# A nanobody against LAMTOR4, edit by edit

Our starting design is a nanobody that sits across a helix and a neighbouring strand of LAMTOR4, a subunit of the Ragulator complex. The structures are computer models, and the effects on binding are estimates that no experiment has tested.

Target sequence: MTAAALTAGLERIPDQLGYLVISEDGVLASAGELENDEHTAGVIMQMVRTACRFRLSGSSDAPFKRMSVILEDFVYAVTVSGHKVFVVKRHNNQHDPISV

Starting nanobody: EVQLVESGGGLVQPGGSLRLSCAASGRTSSINLMAWYRQAPGKGRELVAGILTSGVKMYADSVKGRFTISRDNAKNTLYLQMNSLRPEDTAVYYCAAPQLNLGAPVSSRDIPDLYWGQGTLVTVSS

Computed backbone of the complex, before any changes:
């Protein structure tokens, strides 16, 4: 699957600030505010492995999982599909309650 | 060594609320993430919510907007406020303390070790 085929749906997401497409071997594609952000990719991959406790490669039964990572001003929408991890950065229009 | 003790489970009707607690003790200084997992009958454990020491929160999309994770640093206690409960939320809920390697490259295939509590049962039924 080409990089263009992997990213076509991501590019159409309204209001996205950037994205990552991650495999077990590395970052396959990146754009926007996440372009070449290997550190964020590594942190998210550790979270996915912990959350799903699965291996992306060699599993025909890998469950489809979605989760949100909530920061003060941003949200990462994380989807695990097809042995790949898709990360979309968007604004957090609904801030967590915090002390001022 | 880390010890995790969950409490707060019980029987509740659909639409109801429960608040789970997890008291952490022992050598907690190396923990960079605390999380709630759940295991429904006949299924594997799945992440429900997590909170990093930085305050970053994560939620499975199935619970986002209904569940709120929080931590009381003074009490070393993790909470999960569960609202708008549904029958599919029925599970044993586990407190977990993964030992993340935040410097690991994407290509690392290591699965972090976890400390687990013994679990607390939540039943959502009429």
């Amino acid at each position: 699957m080409t990089a263009a085929a992997l990213t076509a749906g991501l590019e159409r997401i309204p209001d996205q600030l950037g994205y990552l497409v991650i495999s077990e071997d590395g970052v396959l594609a990146s754009a926007g505010e996440l372009e070449n952000d290997e550190h964020t990719a590594g942190v998210i991959m550790q979270m996915v492995r912990t959350a799903c406790r699965f291996r992306l490669s060699g599993s025909s039964d890998a469950p489809f999982k979605r989760m949100s990572v909530i920061l003060e001003d941003f949200v990462y929408a994380v989807t695990v599909s097809g042995h790949k991890v898709f990360v979309v950065k968007r604004h957090n229009n609904q801030h967590d309650p915090i002390s001022v | 060594e880390v010890q995790l003790v969950e409490s707060g489970g019980g029987l509740v009707q659909p639409g109801g609320s429960l608040r789970l607690s997890c008291a952490a003790s022992g050598r907690t200084s190396s923990i960079n993430l605390m999380a709630w997992y759940r295991q429904a009958p006949g299924k594997g454990r799945e992440l429900v919510a997590g909170i990093l020491t930085s305050g970053v929160k994560m939620y499975a999309d199935s619970v986002k907007g209904r569940f709120t994770i929080s931590r009381d640093n003074a009490k070393n206690t993790l909470y999960l406020q569960m609202n708008s409960l549904r029958p599919e939320d029925t599970a044993v809920y586990y407190c977990a303390a993964p030992q993340l390697n935040l410097g690991a490259p994407v290509s690392s295939r290591d699965i972090p070790d976890l400390y687990w509590g013994q679990g607390t049962l939540v039943t959502v039924s009429s």

Numbering runs sequentially along each chain and follows no antibody scheme.

Along the strand, the binder's Lys57, Tyr59 and Asp61 form backbone hydrogen bonds with the target's Ile70, Ser68 and Arg66. Over the helix, binder Leu52 and Met58 cover target Met47, while the framework's Tyr37 and Leu47 meet target Thr50 and Ala51. The nanobody's long CDR3 loop reaches across to the target's acidic Glu24 and Asp25.

Each variant is made from the best design so far and compared with it. Edited residues always belong to the binder.

## Val106 to Leu and Arg109 to Lys

We begin in CDR3 with Val106 to Leu and Arg109 to Lys, a pair expected to reduce affinity. Val106 nestles against target Ile22, Gly26 and Ala41, and Arg109 forms salt bridges with target Glu24 and Asp25. The variant cannot be placed reliably on the target, so we have no new contacts to read and cannot say which edit is responsible. We keep the starting design.

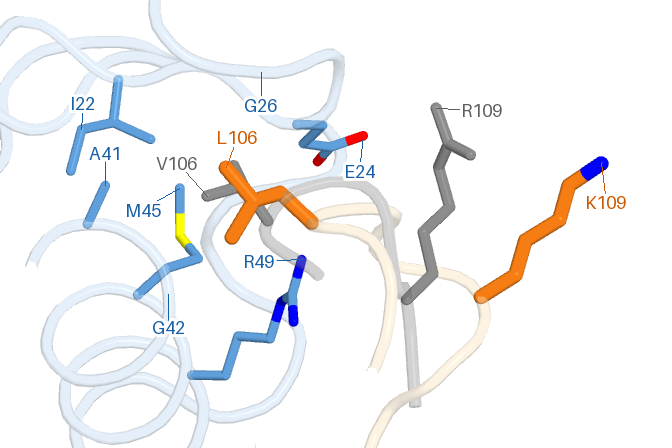
Val106 to Leu and Arg109 to Lys, with old side chains in gray, new ones in orange, and target residues including Ile22, Glu24 and Ala41 in blue. Each close-up shows one of several predicted models, with close polar atoms joined by dashes; some don't hold up in repeat predictions, and the text doesn't count them.

## Leu114 to Asp

Changing Leu114 to Asp is expected to enhance affinity. This CDR3 leucine only grazes target Thr50 and Arg53, whereas aspartate forms a salt bridge with Arg53. The charge pairing plausibly outweighs the loss of packing between binder Tyr37 and target Thr50. This variant becomes the best design so far.

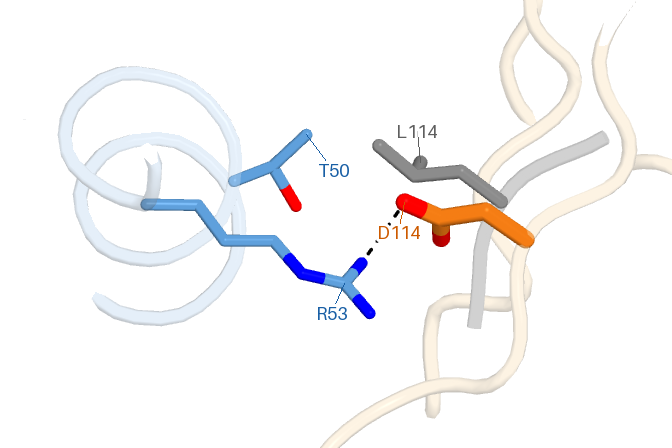
Leu114 to Asp beside target Thr50 and Arg53.

## Pro98 to Ala and Asp114 to Leu

Now we combine Pro98 to Ala with Asp114 to Leu, and the expectation is enhanced affinity. Pro98, in CDR3, rests on target Thr50, while alanine makes no lasting contact. Leucine gives up the salt bridge to target Arg53, and the framework loses its packing against target Phe54, although binder Tyr37 gains contact with target Ala51.

These contacts do not readily explain the gain. But the variant differs from the start only by Ala98, so that edit accounts for its advantage over the start, perhaps by freeing the backbone at the base of the loop. We carry Ala98 and Leu114 forward.

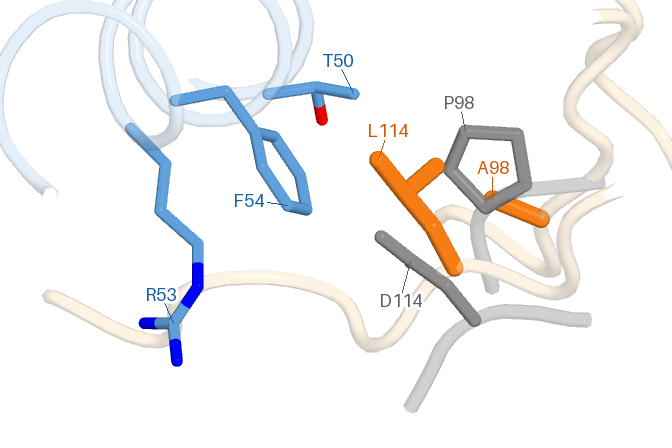
Pro98 to Ala and Asp114 to Leu, with target Thr50, Arg53 and Phe54.

## Leu33 to Val

In CDR1, Leu33 to Val is expected to reduce affinity. Leucine just reaches target Thr50, and the shorter valine has no consistent contact with the target. Binder Arg109 also ends up near the like-charged target Arg49. Either change could contribute, and Leu33 stays.

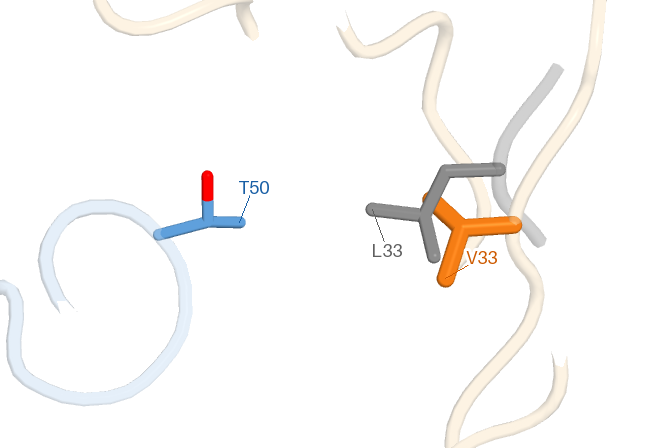
Leu33 to Val next to target Thr50.

## Leu114 to Thr

With Leu114 to Thr, affinity is expected to fall. Both side chains merely brush target Thr50, so the contacts offer little explanation. A smaller, polar side chain that branches near the backbone may suit this part of CDR3 less well. We retain leucine.

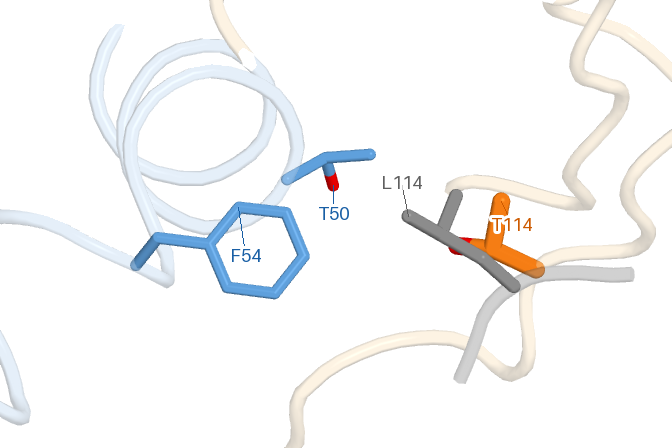
Leu114 to Thr, with target Thr50 and Phe54.

## Val56 to Ser and Leu114 to Thr

Pairing Val56 to Ser with Leu114 to Thr is expected to reduce affinity sharply. In CDR2, serine still lies against target Leu71 as valine does, while Thr114 has no stable target contact. Since Thr114 alone costs less, the serine appears to add a penalty, probably because a small polar group is a poor partner for a hydrophobic leucine. Neither edit is kept.

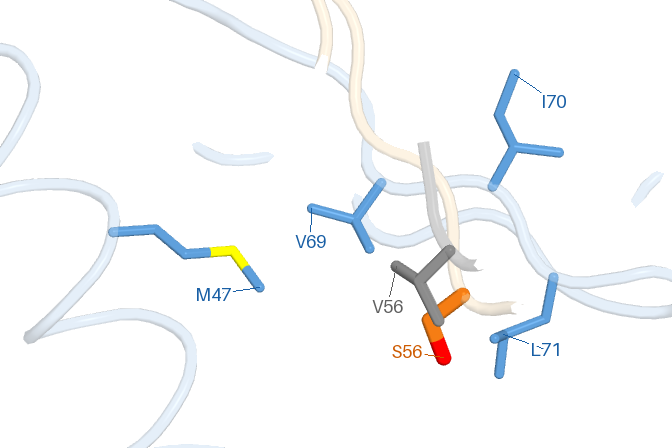
Val56 to Ser among target Met47, Val69, Ile70 and Leu71.

## Asn101 to Asp and Val106 to Arg

This variant carries Asn101 to Asp and Val106 to Arg in CDR3, and reduced affinity is expected. Position 101 skims target Gln46 either way. Val106, however, fits against target Ile22, Gly26, Ala41 and Met45, with a backbone hydrogen bond to target Arg49. Arginine loses all of this and only grazes target Glu38 and Gly42.

A long, charged side chain seems ill suited to that compact, largely nonpolar site, though the paired edits prevent firm blame. New packing elsewhere in CDR3 does not compensate, and we drop both.

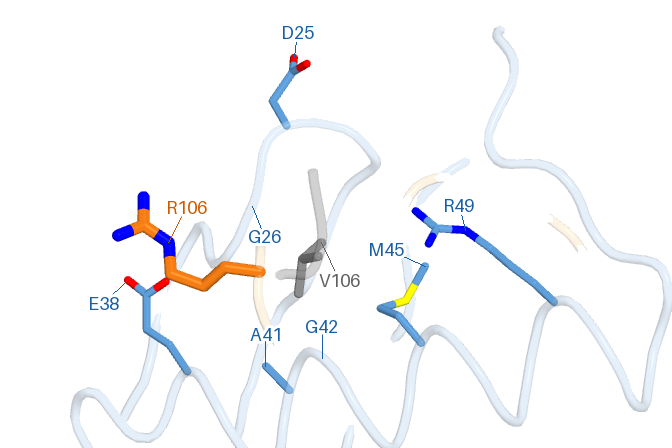
Val106 to Arg, with target residues including Gly26, Glu38, Ala41 and Met45.

## Ala104 to Tyr and Asp110 to Tyr

Together, Ala104 to Tyr and Asp110 to Tyr are expected to lower affinity. Both original CDR3 residues sit at the fringe of the interface near target Gln46. Tyr104 makes only glancing contact with target Gly42, while Tyr110 gains a backbone hydrogen bond to target Gln46. The rings may add bulk without finding a surface to cover, but the contacts leave the cause open. We set the pair aside.

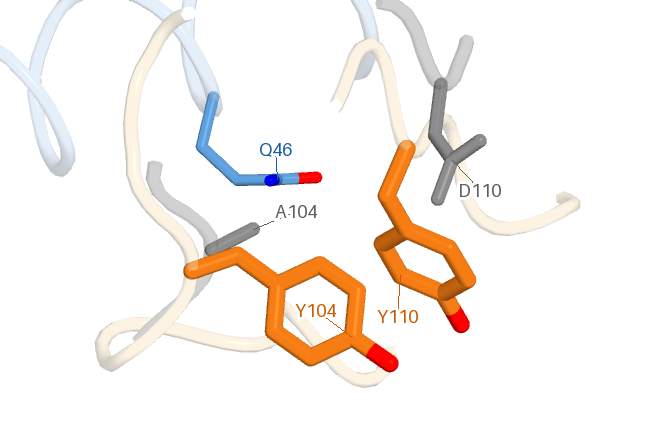
Ala104 to Tyr and Asp110 to Tyr around target Gln46.

## Val56 to Ile

Val56 to Ile is expected to leave affinity about the same. Both branched hydrophobic side chains lean on target Leu71, and the extra carbon finds no new partner. Valine remains.

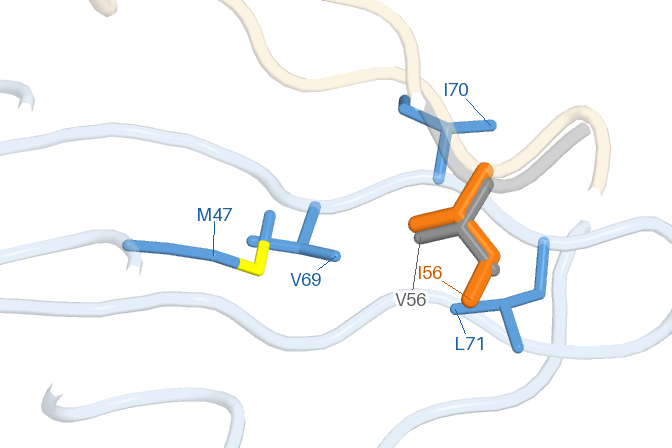
Val56 to Ile, with target Met47, Val69, Ile70 and Leu71.

## Ser107 to Gly and Arg109 to Lys

For Ser107 to Gly with Arg109 to Lys, we expect little change in affinity. Position 107 stays in loose contact with target Glu24 and Asp25. Lysine loses arginine's packing against Glu24 but preserves the salt bridge to Asp25.

Lys109 is tolerated here, which makes Leu106 the likelier problem in our first variant, although neither is tested alone. The best design so far is unchanged.

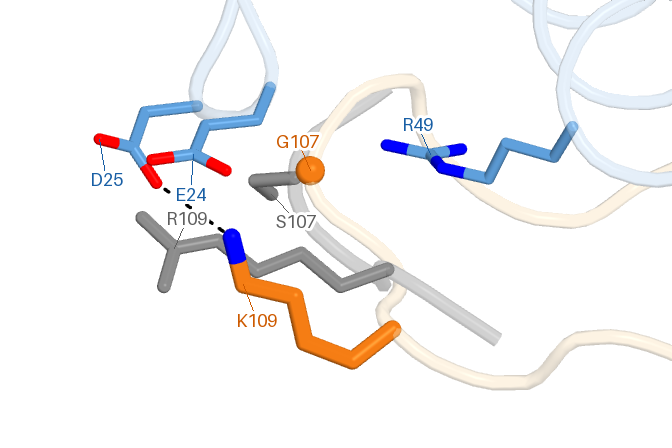
Ser107 to Gly and Arg109 to Lys near target Glu24, Asp25 and Arg49.

## Leu33 to Trp

Back in CDR1, Leu33 to Trp is expected to enhance affinity. Where leucine hardly reaches target Thr50, the broad indole ring lies against it. Binder Leu100 also gains packing with target Gln46 and Met47, and binder Met58 with target Met67. The larger side chain probably fills space over the helix and helps nearby residues settle, a reading that also fits the loss with valine. We carry Trp33 forward.

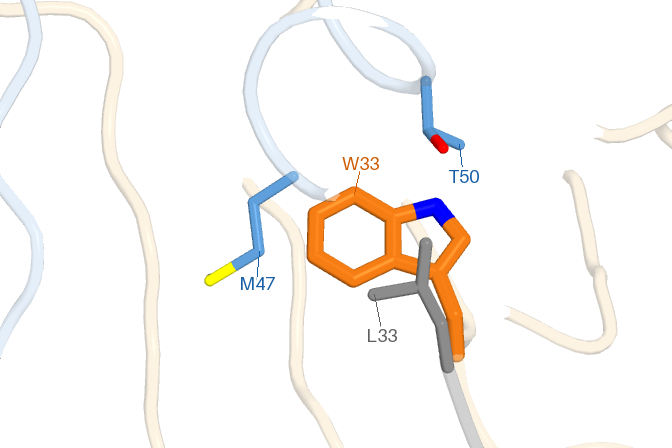
Leu33 to Trp beside target Met47 and Thr50.

## Asn101 to Gln and Leu114 to Trp

Affinity is expected to hold steady with Asn101 to Gln and Leu114 to Trp. Position 101 remains at the margin of target Gln46. Leu114 now rests against target Arg53, and tryptophan extends that contact to target Thr50. Among other shifts, though, binder Leu100 loses its packing with target Gln46 and Met47, so gains and losses may cancel. Neither edit is adopted.

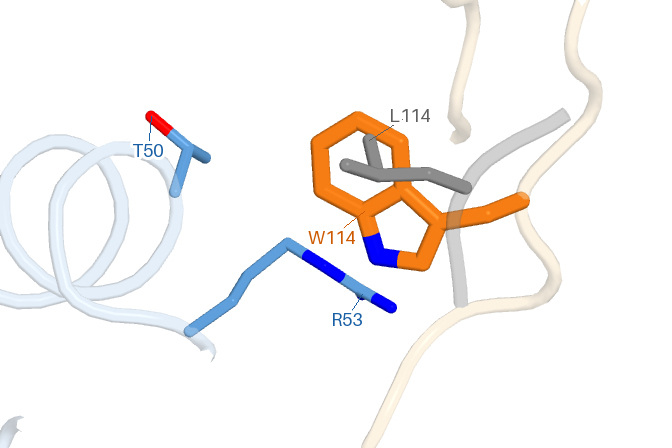
Leu114 to Trp, with target Thr50 and Arg53.

## Val56 to Phe

Changing Val56 to Phe is expected to reduce affinity. The ring keeps valine's contact with target Leu71 and adds target Met47 and Val69. Further along, however, binder Asp61 loses its hydrogen bond to target Ser68 and its packing against target Met67. The extra bulk may disturb how the binder lies along the strand, so more local contact need not mean a better interface. We keep valine.

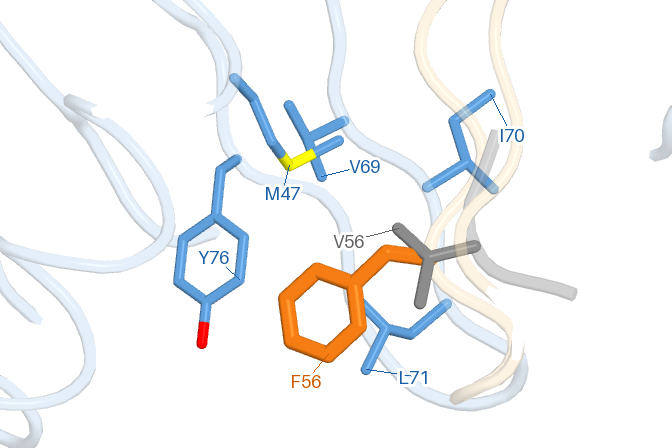
Val56 to Phe among target residues including Met47, Val69 and Leu71.

## Pro112 to Ala

No appreciable change in affinity is expected from Pro112 to Ala. This CDR3 proline's backbone accepts a hydrogen bond from target Arg53, whereas alanine has no persistent contact. Other contacts rearrange, and new packing, such as binder Trp33 against target Met47, may offset the losses. Proline stays.

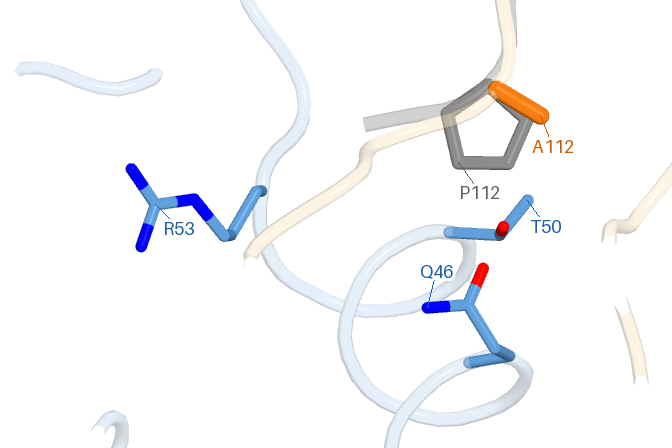
Pro112 to Ala, with target Gln46, Thr50 and Arg53.

## Ile111 to Gln

Next door, Ile111 to Gln is expected to give similar affinity. Isoleucine lies against target Arg49, Arg53 and Phe54, and glutamine instead hydrogen-bonds to the backbone of Arg49. With some rearrangement nearby, a polar contact seems able to stand in for the packing. We continue with isoleucine.

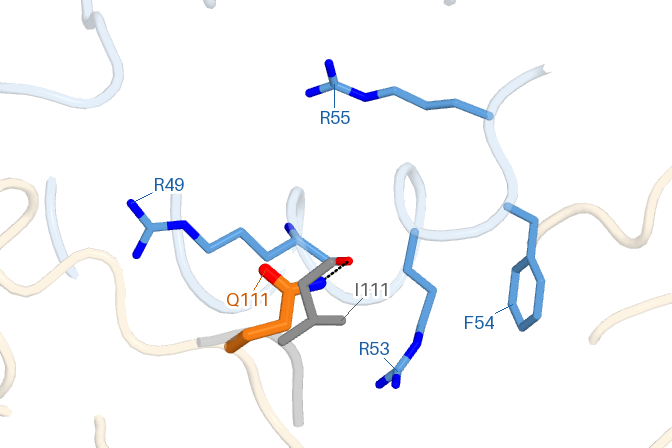
Ile111 to Gln near target Arg49, Arg53, Phe54 and Arg55.

## Arg109 to Asn

With Arg109 to Asn, expected affinity is essentially unchanged. Asparagine gives up the packing against target Glu24 and the salt bridge to target Asp25. It keeps a backbone hydrogen bond to target Arg55 and adds a hydrogen bond to target Ser57. Positive charge therefore appears dispensable here, at least when another polar contact replaces it. Arg109 is retained.

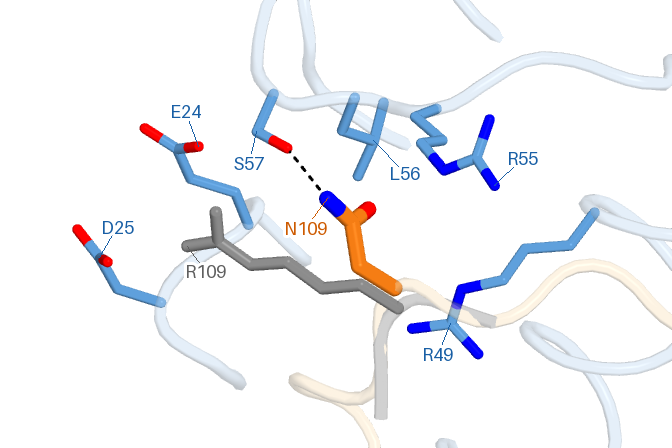
Arg109 to Asn, with target residues including Glu24, Asp25, Arg55 and Ser57.

## Leu33 to Trp and Pro98 to Ala together

The best design overall differs from the start by Leu33 to Trp and Pro98 to Ala. Together they are expected to enhance affinity greatly, and the interface is modelled with confidence.

Final nanobody: EVQLVESGGGLVQPGGSLRLSCAASGRTSSINWMAWYRQAPGKGRELVAGILTSGVKMYADSVKGRFTISRDNAKNTLYLQMNSLRPEDTAVYYCAAAQLNLGAPVSSRDIPDLYWGQGTLVTVSS

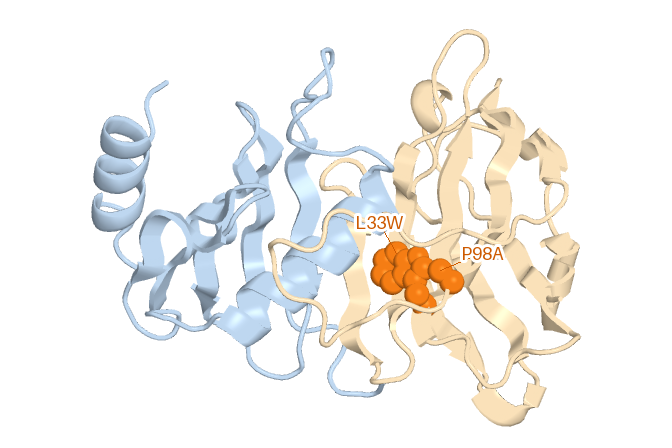
The whole final complex, with the target pale blue, the binder pale orange, and binder Trp33 and Ala98 as orange spheres.

## What LAMTOR4 wants from a binder

The predictions favor a binder that pairs its backbone with the target strand from Arg66 to Ile70 and covers the target helix around Met47, Thr50 and Ala51. Binder residues 57 to 61, Tyr37, Leu47 and Leu52 supply much of that contact, although no variant tests them. Beside the helix, the preference is for a large aromatic side chain at binder position 33 and alanine over proline at 98.

The models also favor compact hydrophobic side chains at binder positions 56 and 106. Facing target Leu71, position 56 suits valine or isoleucine, while phenylalanine and apparently serine are best avoided. Valine is the safest choice at 106, though that evidence comes from paired edits.

There is more latitude at binder positions 107, 109, 111 and 112, where the replacements tried leave predicted affinity much the same. Position 114 accommodates leucine or tryptophan near target Arg53, and aspartate helps in the starting background, but threonine is disfavored. The predictions also argue against shrinking position 33 or placing tyrosines at both 104 and 110.